# Side-chain replacements in a nanobody against a DUF86 domain-containing protein

The target is a DUF86 domain-containing protein from an uncultured Selenomonas sp.

Target sequence: MIISERDAHILQKMTQHCDEIYETLQYFGATKEEFLGNSICHGAACMEFQLVGEGIKLLSRNILGNGPEVPWNRIQEMGDFIGTQYYNADFEKIWDRIHEDIPVLREYCANLLKENNYEIIRVSPIPRK

Starting nanobody, numbered sequentially along the chain: QVQLVESGGGLVQAGGSLRLSCAASRRDLFYYIFAWFRQAPGKEREFVAKIDWFDGSTTYGDSVKGRFTISRDKGKNTVYLQMDSLKPEDTAVYYCAAILKGRSTNRAEGYQYWGQGTQVTVSS

Predicted starting complex, target first:
Amino acid sequence: MIISERDAHILQKMTQHCDEIYETLQYFGATKEEFLGNSICHGAACMEFQLVGEGIKLLSRNILGNGPEVPWNRIQEMGDFIGTQYYNADFEKIWDRIHEDIPVLREYCANLLKENNYEIIRVSPIPRK
Amino acid sequence: QVQLVESGGGLVQAGGSLRLSCAASRRDLFYYIFAWFRQAPGKEREFVAKIDWFDGSTTYGDSVKGRFTISRDKGKNTVYLQMDSLKPEDTAVYYCAAILKGRSTNRAEGYQYWGQGTQVTVSS
Repeated sequence: MIISERDAHILQKMTQHCDEIYETLQYFGATKEEFLGNSICHGAACMEFQLVGEGIKLLSRNILGNGPEVPWNRIQEMGDFIGTQYYNADFEKIWDRIHEDIPVLREYCANLLKENNYEIIRVSPIPRK
Repeated sequence: QVQLVESGGGLVQAGGSLRLSCAASRRDLFYYIFAWFRQAPGKEREFVAKIDWFDGSTTYGDSVKGRFTISRDKGKNTVYLQMDSLKPEDTAVYYCAAILKGRSTNRAEGYQYWGQGTQVTVSS
């Protein structure tokens, strides 16, 4: 499908935020135990997750409809929960969304950008601890 | 849009070793599980091993456990299959495949991206 320049920039930001979630986890050793037990790790990852959810709200609705396999609602709802009720967050559920849902959204966004000749914005590697 | 290219296949005597390589074309590999499958003539594709690119965790098929090792080199965007103590029944075309992390499976039908395959022949 053809996308607007506005939607392309939103998709680029969303893929960047997805990559930053995974770079954060990788910096801390990529284990569930580290994520659950380290507030710096899950705090940074959750901030990026929330920003992915904000991107979903900004995208043109036909982009969401063109990707019915993407769990748009589940990602957006988790992002909203992070943004409004973070001290009540269930980090096991957030971990599940990161590993089950974020890859699906990320692949859809990246493929759509590539179809429209837009670049995937690179994230700088986070220095290892 | 992950492009996979296998190499390292060939002819080897029983008891020998081979190392297969699978070069991937993209930098966002940490979203994927990479797997090796093999197919002998007249048989269905058999799961050999898989690795989570992100955390390095591995799973092996029962017929190869203890003899084969899957690994990855993040710097080279490459997945390896080290095959030791090879047997004639290991003779097959070996395929590299990739699937999104949330959809990981040991079944070939679930994999989205495939290489061309590389022949491994183990002579008695």

All structures here are computed, and each effect reflects a model's assessment of the predicted interface rather than a measurement.

## CDR3 at target Y22 and H99

The first design replaces K with L at binder position 101 and Q with K at 112. K101 packs against target Y22 and H99, and Q112 hydrogen-bonds to target E107. The pair ranks far below the starting sequence, which remains the running best. No reliable pose emerges, and the two replacements cannot be separated.

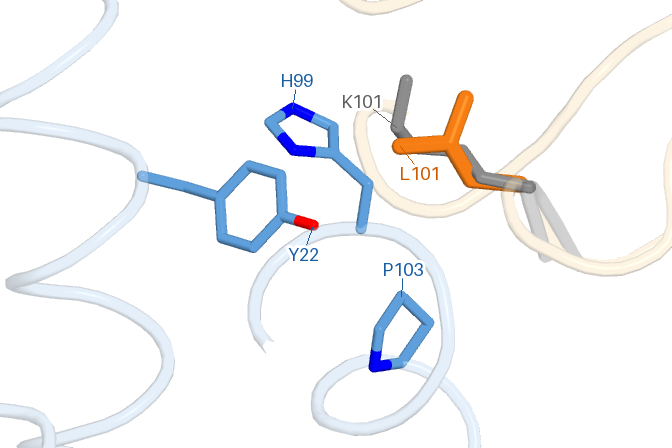
K to L at binder position 101 near target Y22, H99 and P103, with the old side chain gray, the new one orange and target residues blue. Each close-up shows one of several predicted models, with close polar atoms joined by dashes; the text counts only contacts that most of the models share.

A single replacement, K to G at 101, removes the side chain lying against target Y22 and H99. This also comes out far behind in the prediction. The model cannot place the binder confidently, suggesting that the side chain's reach or charge matters.

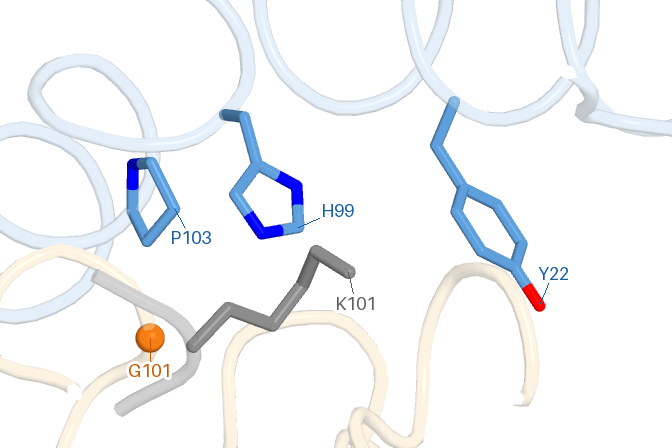
K to G at binder position 101, with target Y22, H99 and P103.

## Binder position 31 and accompanying sites

The next design changes Y to R at 31 and G to K at 102. Y31 hydrogen-bonds to target D19 and the backbone of C18 and D19, and packs against C18, Y22, P103 and R106. G102 only grazes target H99 and E100. The design ranks much lower and has no dependable pose. Losing so well-connected a ring is a plausible cause, though K102 may contribute.

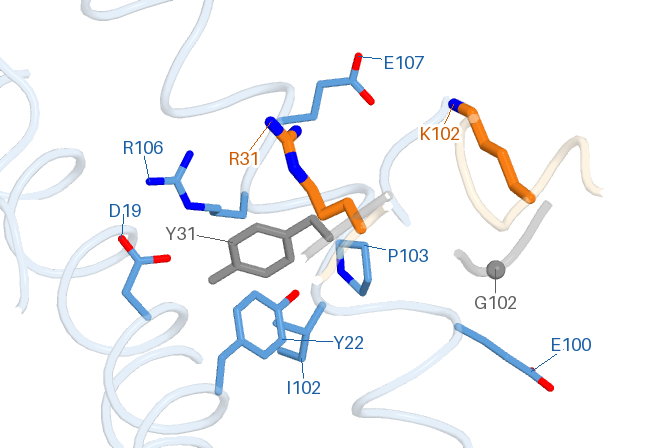
Y to R at binder position 31 and G to K at 102, with target D19, Y22, E100, P103 and R106.

Y to Q at 31 exchanges the same ring for an amide, while Y to F at 113 removes a hydroxyl from a residue hydrogen-bonded to target E107. Together they are expected to reduce affinity sharply. The binding mode becomes uncertain, and either loss could be responsible.

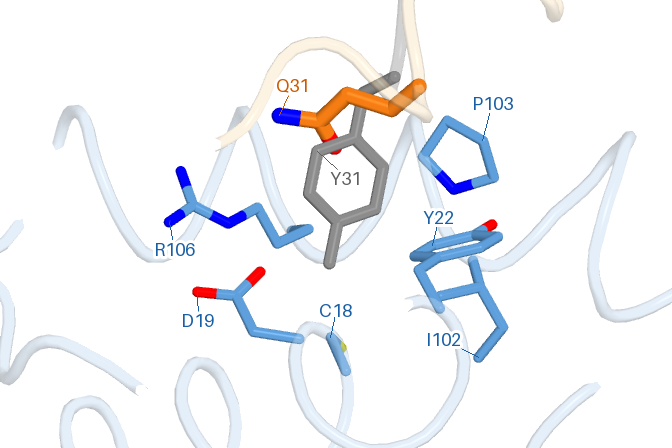
Y to Q at binder position 31, with target C18, D19, Y22, P103 and R106.

## CDR2 at target Y22, L25 and A30

Binder F54 rests against target Y22, L25, Q26, A30 and H99. Replacing F with G at 54 puts the design far behind in the prediction, with no convincing pose. The ring probably anchors CDR2 by covering this partly hydrophobic patch.

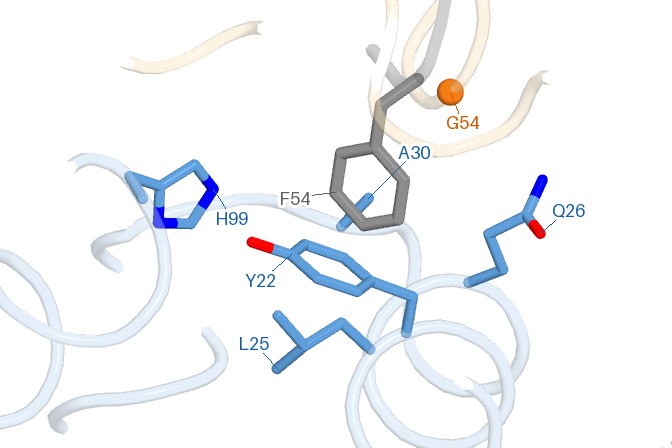
F to G at binder position 54, with target Y22, L25, Q26, A30 and H99.

F to G at 54 is then combined with G to N at 102, beside target H99 and E100. The ranking again falls steeply and the pose is unresolved. Removing the ring is enough to explain this, so little is learned about N102.

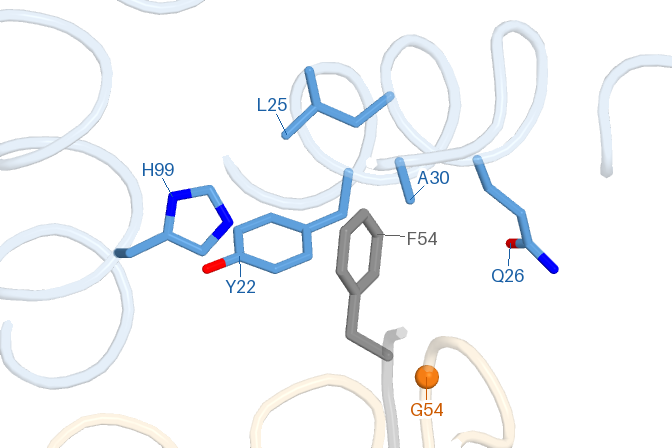
F to G at binder position 54 in the paired design, with target Y22, L25, Q26, A30 and H99.

F to W at 54 enlarges the ring on that patch, and Y to N at 113 shortens a hydrogen-bond partner of target E107. This design ranks far lower, without a trustworthy placement. Tryptophan may be too bulky, or asparagine too short.

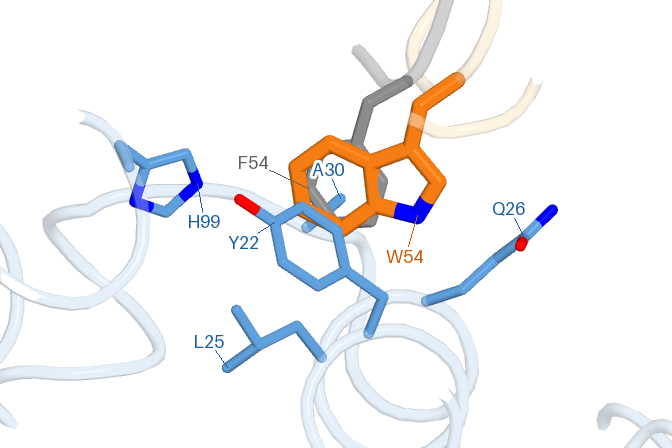
F to W at binder position 54, with target Y22, L25, Q26, A30 and H99.

## CDR1 and its partners in CDR2 and CDR3

Y to K at 31, made alone, replaces the ring that lies between target D19, Y22, P103 and R106. A large drop in predicted affinity follows, and no pose is well supported. Lysine could in principle pair with D19, but like arginine and glutamine it lacks the flat, hydroxyl-tipped ring this site seems to need.

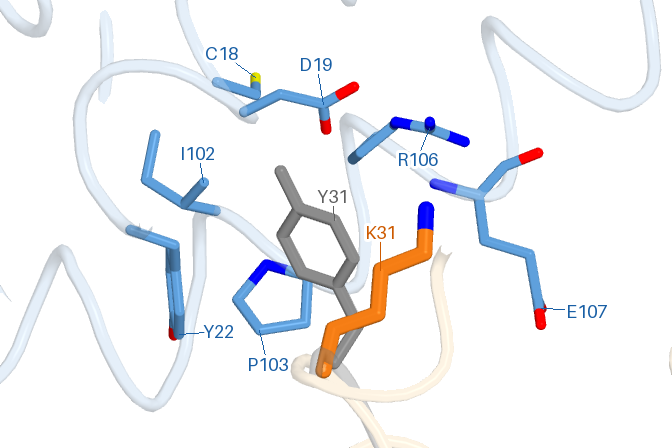
Y to K at binder position 31, overlaid on the earlier pose, with target C18, D19, Y22, P103 and R106.

The next replacements are F to S at 30 and K to R at 101. Both old residues pack against target Y22, and K101 also meets H99. The design comes out ahead in the prediction and becomes the running best. R101 hydrogen-bonds to Y22 and H99 and still packs on H99, whereas S30 hardly reaches Y22. Binder Y32 gains packing on target E107, and binder R103 loses its packing on V104. Arginine's added hydrogen bonds are a likely benefit, although neither replacement is tested alone.

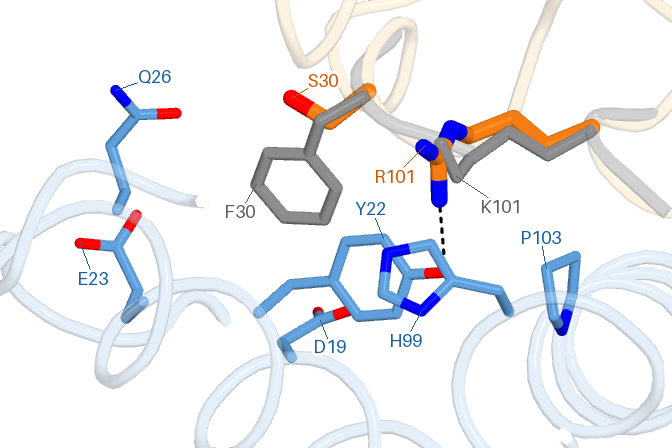
K to R at binder position 101 and F to S at 30, with target Y22, E23 and H99.

On this background, R becomes Y at 27 and F becomes N at 54. R27 only brushes target R122, while F54 covers Y22, L25, Q26 and A30. The pair ranks much lower and yields no credible pose. A small polar group on the hydrophobic patch is the likelier cause, but Y27 is not excluded.

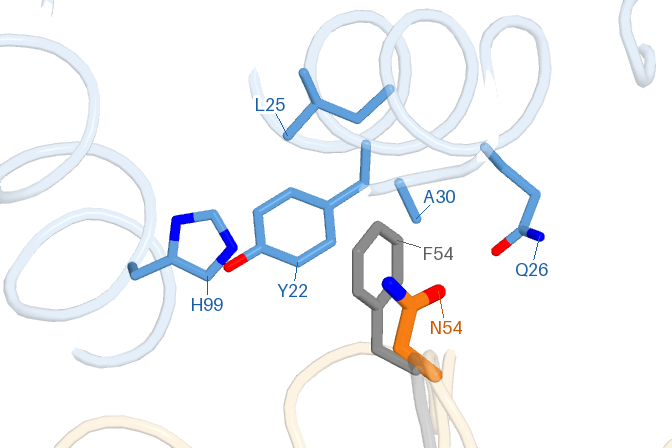
F to N at binder position 54, overlaid on the earlier pose, with target Y22, L25, Q26 and A30.

R to E at 27 reverses the charge near target R122, and Y to N at 32 removes a ring that packs on and hydrogen-bonds to target E107. The design falls far behind in the prediction, with its placement in doubt. Asparagine may not reach E107, though the charge reversal could also matter.

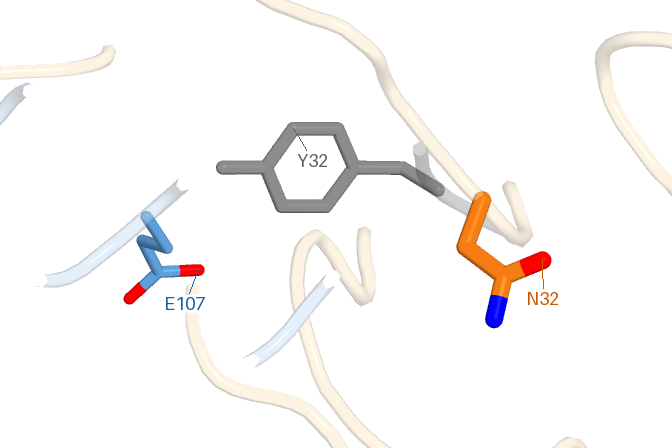
Y to N at binder position 32, overlaid on the earlier pose, with target E107.

## CDR1 positions 26, 27 and 30, with CDR2 position 54

Binder R26 sits close to target R106 and K114, both also positive. Replacing R with Q at 26 is expected to enhance affinity, and this design becomes the running best. The glutamine just skims K114. Binder Q1 gains a backbone hydrogen bond to target N111, while binder R101 loses its packing on H99. Relief of charge repulsion is the probable explanation.

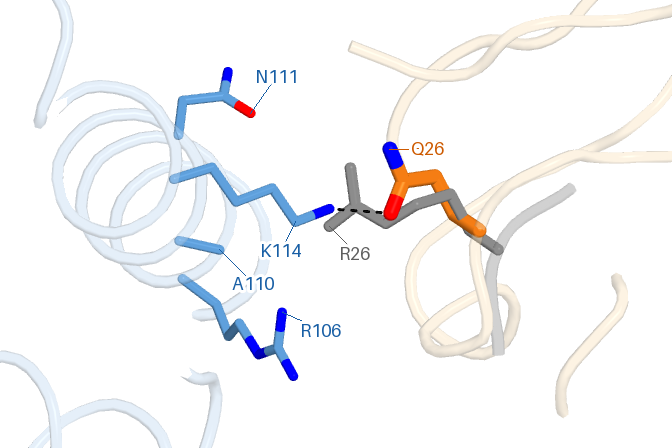
R to Q at binder position 26, with target R106, A110, N111 and K114.

S to R at 30 lengthens a residue that scarcely meets target Y22, and F to L at 54 shrinks the one covering Y22, L25, Q26 and A30. The ranking is essentially unchanged, so neither is kept. R30 packs on Y22 and forms a salt bridge with target E23, but L54 packs only on Y22 and A30. Binder D28 also loses its packing and salt bridge with target R106. These gains and losses may cancel.

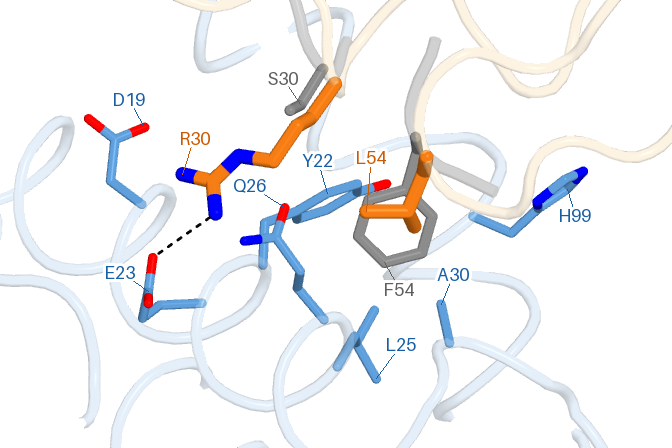
F to L at binder position 54 and S to R at 30, with target Y22, E23, L25, Q26 and A30.

Q to E at binder position 26 adds a negative charge where glutamine lightly touches target K114. The design comes out level in the prediction, and glutamine stays. E26 remains at the fringe of K114, although binder R101 regains packing on H99 and binder Q112 its hydrogen bond to E107. Removing the positive charge appears to be what counts here.

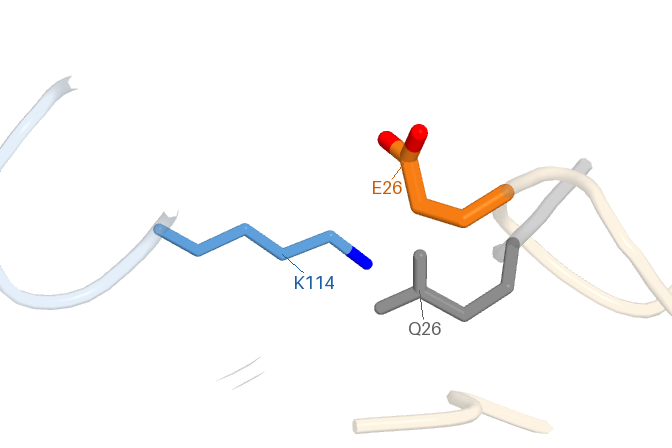
Q to E at binder position 26, with target K114.

R to G at 27 removes a positive charge near target R122, and S to R at 30 again extends the residue beside target Y22. This design ranks higher and becomes the running best. G27 makes no lasting target contact, while R30 packs on Y22 and pairs with E23. Binder Q112 hydrogen-bonds to E107, and binder D28 again gives up its contacts with R106. Less repulsion and the new salt bridge may both help, this time with F54 intact, but their shares are unknown.

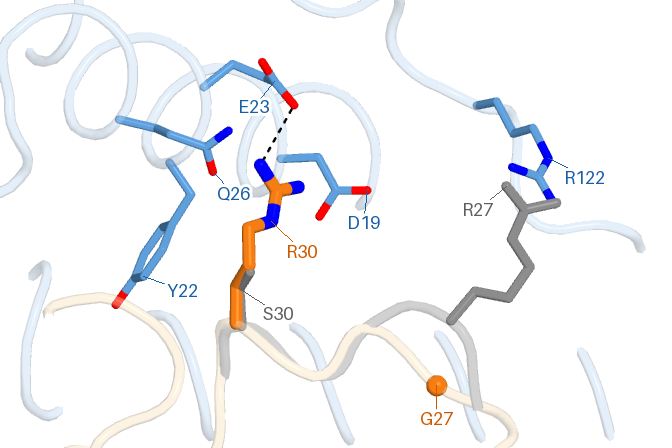
S to R at binder position 30 and R to G at 27, with target Y22, E23 and R122.

## The resulting interface

The best design overall carries R to Q at 26, R to G at 27, F to R at 30 and K to R at 101. It ranks far above the start, and its predicted interface is confident.

Final sequence: QVQLVESGGGLVQAGGSLRLSCAASQGDLRYYIFAWFRQAPGKEREFVAKIDWFDGSTTYGDSVKGRFTISRDKGKNTVYLQMDSLKPEDTAVYYCAAILRGRSTNRAEGYQYWGQGTQVTVSS

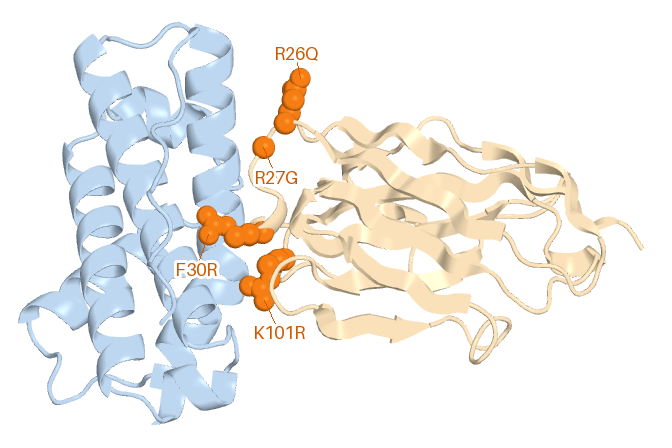
The final complex, with the target pale blue, the binder pale orange and side chains that differ from the start as orange spheres.

The predictions favor tyrosine at binder position 31, hydrogen-bonding around target D19 and packing on Y22, P103 and R106. They favor phenylalanine at 54 for the patch formed by target Y22, L25, Q26 and A30, with leucine tolerated in a design that also carries R30. Position 101 appears to need a long, basic side chain, and its arginine hydrogen-bonds to target Y22 and H99. Arginine at 30 suits target Y22 and E23, though it appears only alongside other replacements.

Binder Y32, Q112 and Y113 hydrogen-bond to target E107, and binder L100 and R103 pack around target V104. These seem worth preserving, although none is tested alone.

The predictions argue against losing the ring at 31, placing glycine at 54 or 101, and keeping a positive charge at 26 near target R106 and K114. With less certainty, they also disfavor asparagine or tryptophan at 54, leucine at 101, and arginine at 27 near target R122.